Designing a minibinder against a DUF6968 domain-containing protein

The target was a DUF6968 domain-containing protein from Pseudomonadota, possibly a single domain of the full protein. Its binding site combined strands and adjoining loop residues with the face of a helix.

Target sequence: MSTEQDDFQVSLERRLKVQRNPDSIVDIIIQIGYPKWTEPDIEARCPVAIRGDLGRVSDIAGIDPIDAMKNALTFVETYLKQKDSQTKVLWPDGESYF

Starting minibinder, 84 residues: MKIKRKLEILLINLEFIKLIYPKNSPVYSAIELVEEFVKEKIEKDPDYFGDVSFSELEEIFKKYGKNPDVEELKEFIKELLFKQ

Folding the sequences together gives this model.
């Protein structure tokens, strides 16, 4: 039920900030897990979380573990670009992420 | 068959991505049209989704003009389906 939400081993992590306006800056943390087969030779999944924002995202699917990791990274980049068009996504030191 | 598998994977991922956008947004609408198109292709001809099929997908995206968020969706779909 909530097992997948709680515990995935983080393989990659990136800390960012989101500025909705000059007075509202919040921290977010991008976390990518280890991709793994969920159905051998058929489907793989890669855990993703955007802590402080979307939270635990459902695992991103791929045709194999490499594809699942690629798709997970593409999903995160797509989401951040869309978020940056509405709010400002920043590195922790305040530089623009994009 | 790998192409059918890729279409099934696309559908799974589109359900997640759809939730990013407001239900009344052009991107949400475009995603639903793509899902409908892909489901129909899987049912009728699961072994064929090549260049001709992407041309049909391009018709869906033309309805939304040069919307930047729809362009990002199109790029995502291209990466999932055709980058091997």
């Amino acid at each position: 039920m909530s097992t997948e939400q709680d515990d995935f081993q983080v393989s990659l992590e990136r800390r960012l900030k989101v500025q909705r306006n000059p007075d509202s800056i919040v921290d977010i943390i991008i976390q990518i897990g280890y991709p793994k087969w969920t159905e051998p030779d058929i489907e793989a999944r890669c855990p993703v979380a955007i802590r402080g924002d979307l939270g635990r995202v459902s695992d991103i699917a791929g045709i194999d573990p490499i594809d699942a990791m690629k798709n997970a990274l593409t999903f995160v980049e797509t989401y951040l670009k869309q978020k940056d068009s509405q709010t400002k996504v920043l590195w922790p030191d305040g530089e623009s992420y994009f | 068959m790998k192409i059918k598998r890729k279409l099934e994977i696309l559908l799974i991922n589109l359900e997640f991505i759809k939730l990013i956008y407001p239900k009344n947004s052009p991107v949400y609408s475009a995603i639903e049209l793509v899902e409908e198109f892909v489901k129909e292709k899987i049912e009728k001809d699961p072994d064929y989704f090549g260049d001709v099929s992407f041309s049909e997908l391009e018709e869906i995206f033309k309805k939304y003009g040069k919307n930047p968020d729809v362009e990002e969706l199109k790029e995502f779909i291209k990466e999932l389906l055709f980058k091997q």

Nothing was measured in the laboratory; all structures and outcomes here were computed predictions.

In the starting model, binder helix 1 lay across the site. Its R5, K6, I9, I12, N13 and F16 faced the target's strand region, while I17, I20 and the following loop residue Y21 faced the target helix. From binder helix 4, F76 and L80 met target T74 and N71. Each candidate carried a single change to the best design so far, called the reference.

1. Variant N13W on the binder had lower predicted affinity than the reference. N13 had rested against target A61 and hydrogen-bonded to its backbone. With tryptophan, the binder could not be placed reliably. The large ring probably could not fit where the small amide had reached the backbone.

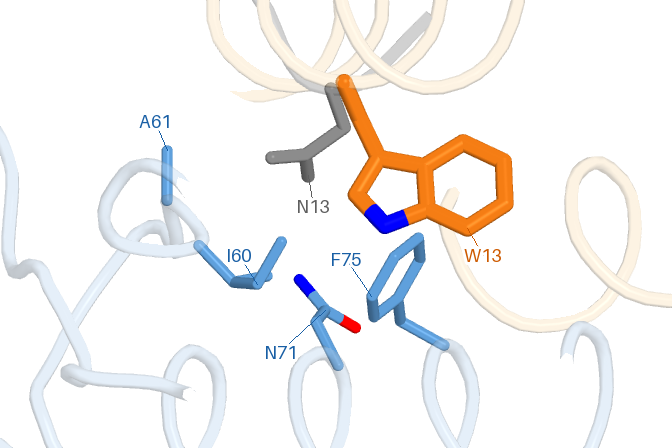
N13W laid onto the earlier pose, with the old side chain gray, the new one orange, and target I60, A61, N71 and F75 blue. Each close-up shows one of several predicted models, with close polar atoms joined by dashes; only those that persist from model to model count as bonds in the text.

2. The computed binding call for D69N was about even, and the reference stayed. On helix 4, D69 had only grazed target Q82, and asparagine only grazed target S85. Binder E72 picked up a contact with target K81, but the charge at this peripheral position appeared to matter little.

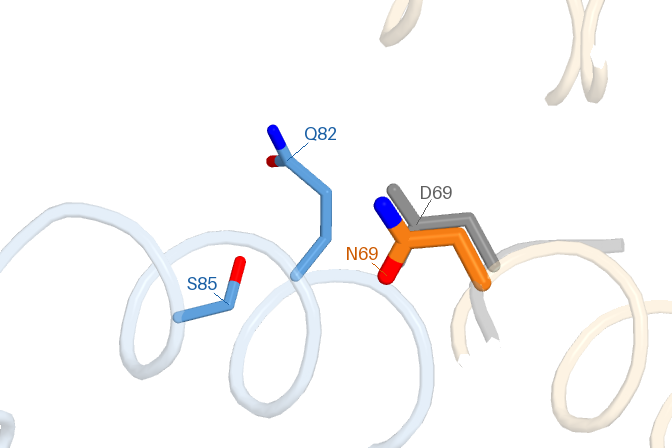
D69N beside target Q82 and S85.

3. F16Y in the binder was predicted to be on par with the reference and was not kept. Both rings lay against target S58 and I60 from helix 1. The tyrosine hydroxyl added a hydrogen bond to S58, which perhaps only repaid the cost of taking that group out of water.

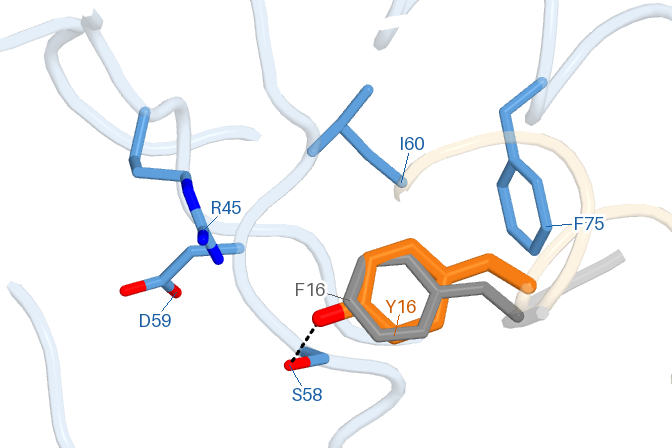
F16Y with target R45, S58, D59, I60 and F75.

4. Introduced into this binder, I9M was a setback for predicted binding. I9, on helix 1, had covered target A61 and G62, whereas the methionine candidate gave no trustworthy placement. Such small residues offer a shallow surface, which may suit a compact, branched side chain better than a long, flexible one.

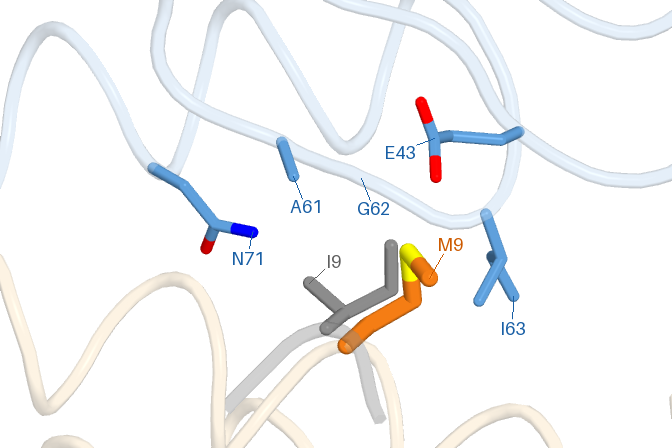
I9M near target E43, A61, G62 and I63.

5. F16N, compared with the reference, was predicted to enhance affinity greatly. Asparagine kept the contacts with target S58 and I60, added V57 and F75, and hydrogen-bonded to the S58 backbone. Elsewhere, binder I12 reached target R45, binder L19 reached target V57, and binder E79 formed a salt bridge with target K70, although binder K6 left target I63. Replacing the ring with a short amide plausibly let the helix settle closer while satisfying an exposed backbone group. This candidate became the reference.

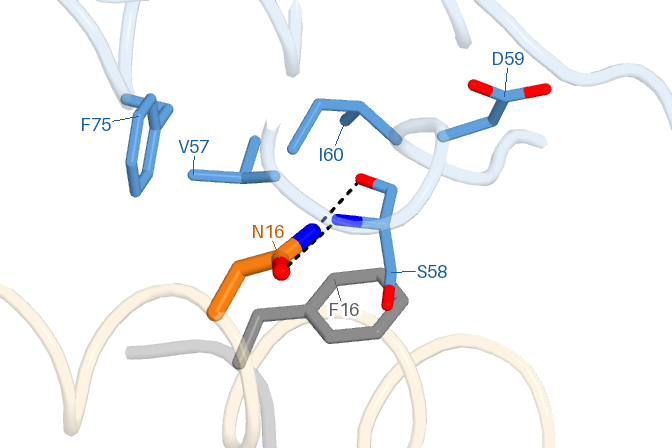
F16N among target V57, S58, D59, I60 and F75.

6. Variant Y21H showed decreased affinity in the prediction and was dropped. From the loop after helix 1, Y21 had touched target T78 and Q82, but histidine retained only Q82. The smaller, more polar ring seemingly covered too little of the target helix.

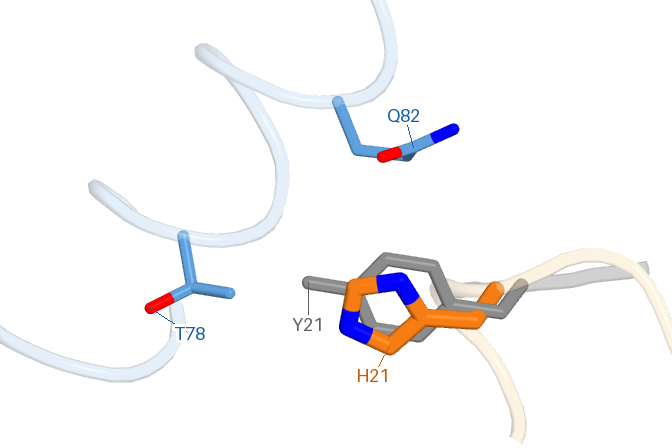
Y21H beside target T78 and Q82.

7. The predicted binding call for I20P was a large loss. I20 had nestled among target F75, T78, Y79 and Q82, and proline gave these up for target L54. Binder N16 also lost target V57 and F75, and new contacts, including its hydrogen bond to the target D59 backbone, did not compensate. Proline has less reach and lacks a backbone NH, so it may also have distorted the end of helix 1.

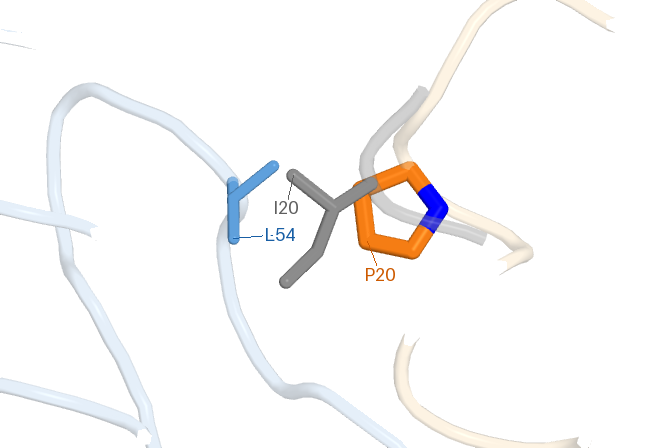
I20P near target L54, with the old binder laid onto the new pose.

8. I12V in the binder was modelled as roughly level with the reference, so isoleucine stayed. Either side chain contacted target R45 and A61 from helix 1, suggesting that the extra carbon of isoleucine contributed little.

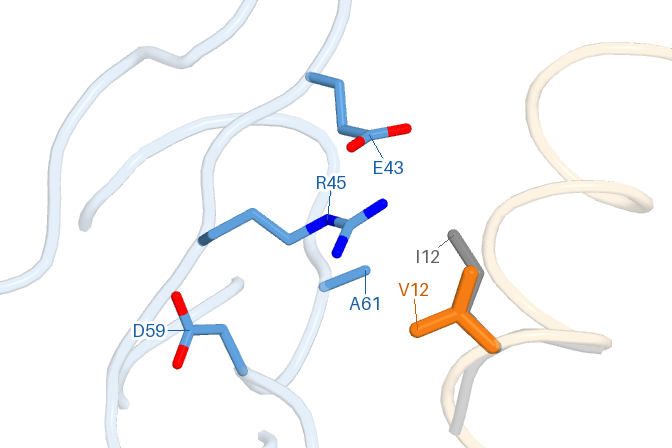
I12V with target E43, R45, D59 and A61.

9. Introducing I9Y was a severe setback for predicted binding. Tyrosine kept the isoleucine's contacts with target A61, G62 and I63, added E43, and hydrogen-bonded to the I42 backbone. However, binder N13 no longer rested against target A61. As with methionine, a longer side chain may have disturbed the close seating of helix 1, outweighing anything gained locally.

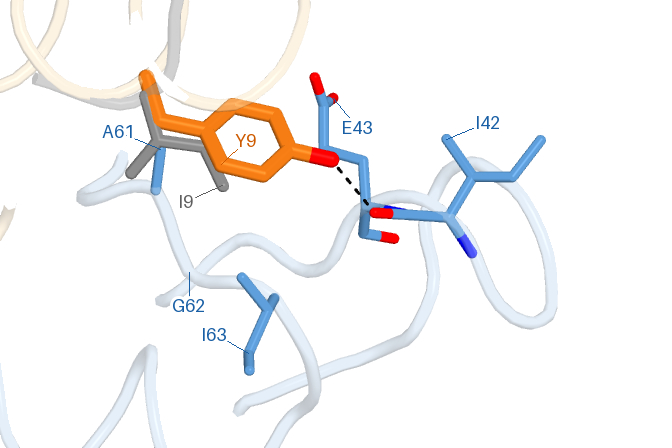
I9Y among target I42, E43, A61, G62 and I63.

10. I20L, compared with the reference, was predicted to reduce affinity. Leucine still met target F75, T78 and Y79 but lost Q82, and binder L19 slipped away from target V57. Since leucine and isoleucine are isomers, shape probably mattered here as well as hydrophobicity.

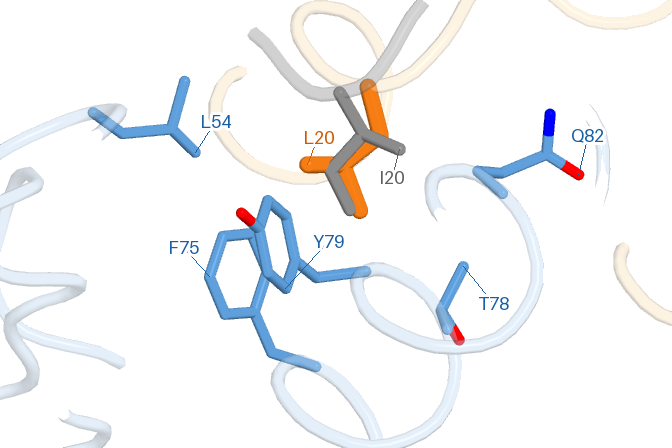
I20L with target L54, F75, T78, Y79 and Q82.

11. Variant E72L had higher predicted affinity than the reference. On helix 4, E72 had formed a salt bridge with target K81, whereas leucine lay against T78, K81 and Q82. Binder R5 also gained a hydrogen bond to the target I42 backbone and binder I17 met target F75 and T78, while binder I9 lost target I63. Exposed salt bridges are often worth little, and covering the nonpolar parts of these polar side chains may have been worth more. E72L was carried forward with F16N.

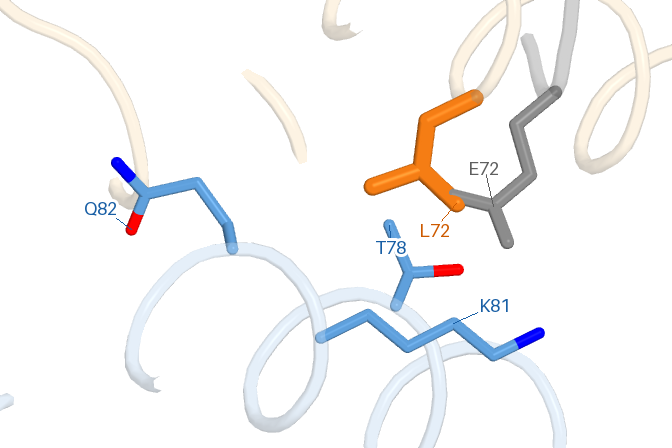
E72L beside target T78, K81 and Q82.

12. The computed binding call for N16T was a heavy loss. Threonine touched only target S58, giving up V57, I60, F75 and the backbone hydrogen bond. Binder I12, I17 and L19 lost contacts too. The shorter, branched side chain apparently could not put its hydroxyl where the amide had been.

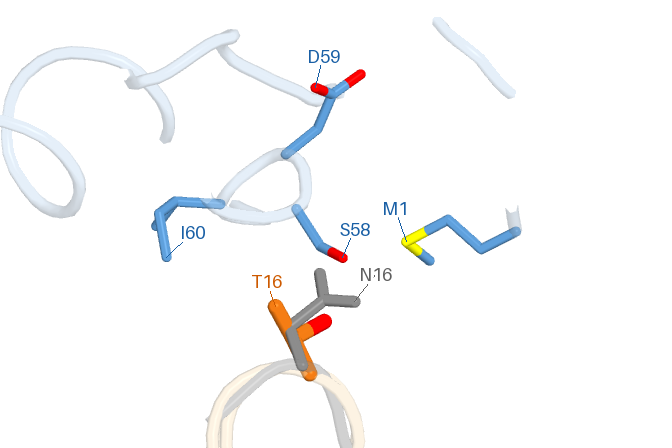
N16T near target S58, D59 and I60, with the old binder laid onto the new pose.

13. R5M was predicted to make a far poorer binder than the reference. Near the start of helix 1, methionine still lay against target I42, but the hydrogen bond to that residue's backbone disappeared. A methionine side chain has no donor, which suggested that the polar tip of arginine was the important part.

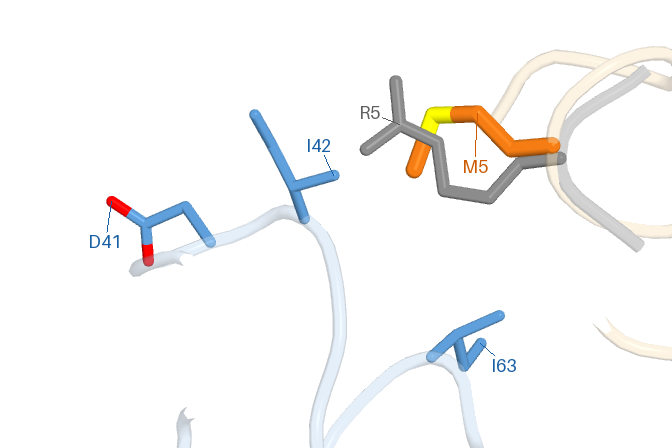
R5M with target D41, I42 and I63.

14. Introduced into this binder, I12K was an improvement for predicted binding. Isoleucine had contacted target R45 and A61. Lysine kept A61 and lay along target E43, forming a salt bridge with it, while binder K83 gained a backbone hydrogen bond with target K70. The attraction to E43 presumably outweighed the nearby positive charge of target R45. I12K joined F16N and E72L in the reference.

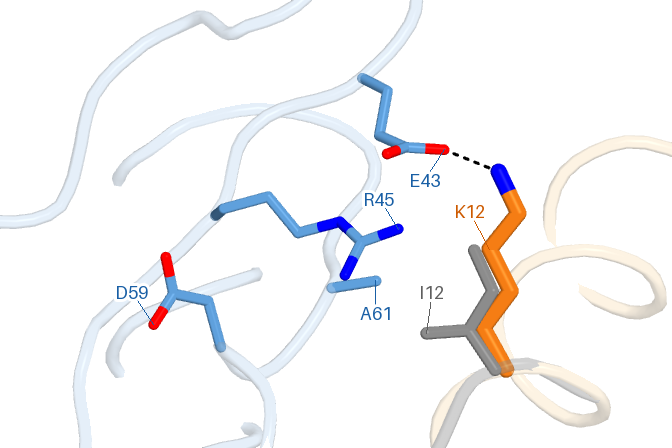
I12K among target E43, R45, D59 and A61.

15. N16S, compared with the reference, was predicted to reduce affinity sharply. Serine exchanged all the asparagine's contacts for a hydrogen bond to target R45. The binder shifted on the target, and its K12 left target A61. Together with threonine, this implied that being small and polar was insufficient without the amide's reach and geometry.

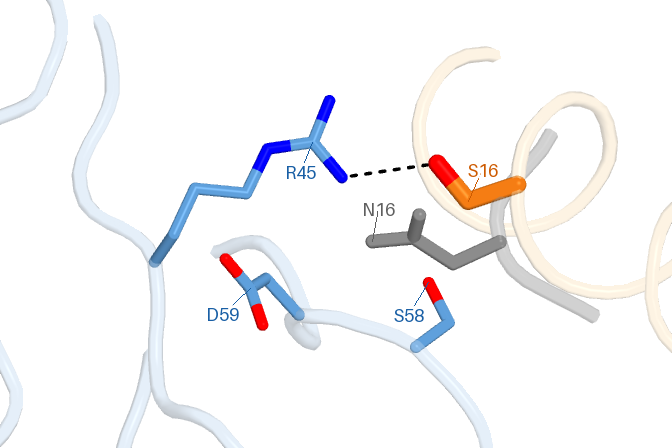
N16S near target R45, S58 and D59, with the old binder laid onto the new pose.

16. Variant E75K had much lower predicted affinity than the reference. Neither residue at this helix 4 position touched the target consistently, so direct contacts did not explain the result. Nearby, binder L72 lost target Q82 and binder F76 lost target F75. Longer-range repulsion from target K81 was one possible cause.

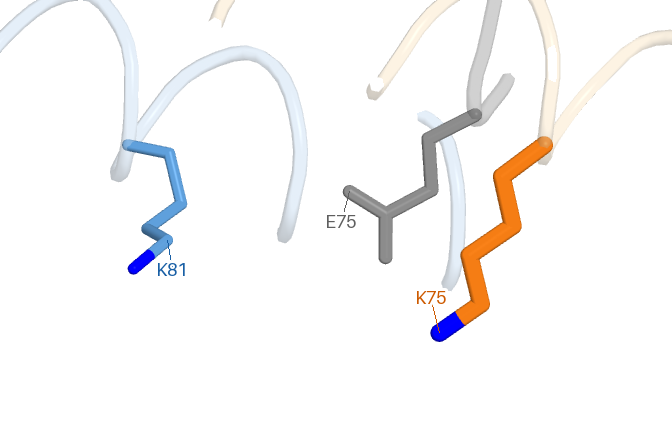
E75K with target K81.

17. The predicted binding call for K66D was a large loss. This binder loop position made no lasting target contact before or after, leaving the cause unclear. Binder I9, N16 and I17 lost target E43, V57 and T78, respectively, so the charge reversal may have acted indirectly on the placement of helix 1.

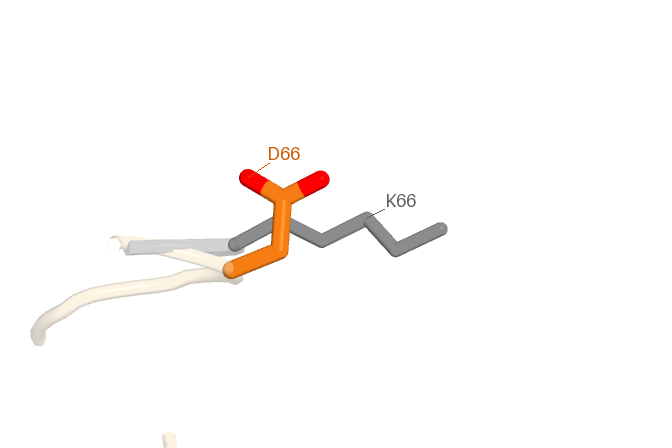
K66D with the old binder laid onto the new pose and no target residue near enough to draw.

18. E79R in the binder was expected to bind far more weakly than the reference. On helix 4, E79 had touched target T74 and made a backbone hydrogen bond with target K70. Arginine hydrogen-bonded to target N71 and T74 but brought a positive charge against K70, and binder I17 lost target F75 and T78. Repulsion and poorer seating probably cost more than the new bonds returned.

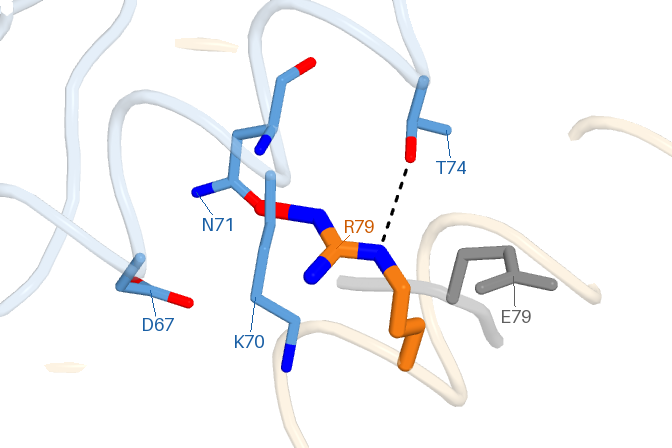
E79R among target D67, K70, N71 and T74.

The best design overall was candidate 14, carrying I12K, F16N and E72L. It was predicted to bind far better than the starting design, and its interface was modelled with confidence.

Final sequence: MKIKRKLEILLKNLENIKLIYPKNSPVYSAIELVEEFVKEKIEKDPDYFGDVSFSELEEIFKKYGKNPDVELLKEFIKELLFKQ

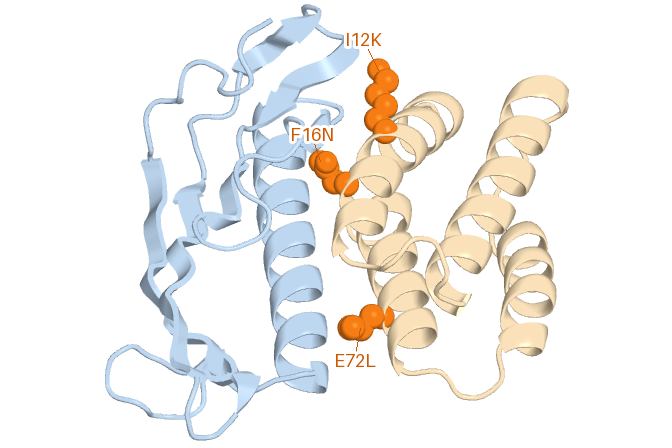
The final complex, with the target pale blue, the binder pale orange, and side chains that differ from the start as orange spheres.

The predictions favored a binder whose helix 1 hydrogen-bonded to the target's backbone, with R5 reaching target I42, N13 reaching A61 and N16 reaching S58. Between these anchors, they favored a compact isoleucine at binder position 9, over target A61 and G62, and a lysine at position 12 to pair with target E43. Against the target helix they favored nonpolar cover: isoleucine at binder position 20 among target F75, T78, Y79 and Q82, tyrosine at 21, and leucine at 72 beside target K81. Binder I17, F76 and L80 completed that surface but were never varied.

The changes to avoid, by the same predictions, were longer or bulkier side chains at binder positions 9 and 13, a ring or a short hydroxyl in place of N16, loss of the donor at 5, proline or leucine at 20, and histidine at 21. Charge reversals at 66, 75 and 79 were also strongly disfavored, even though only the last of these positions steadily touched the target.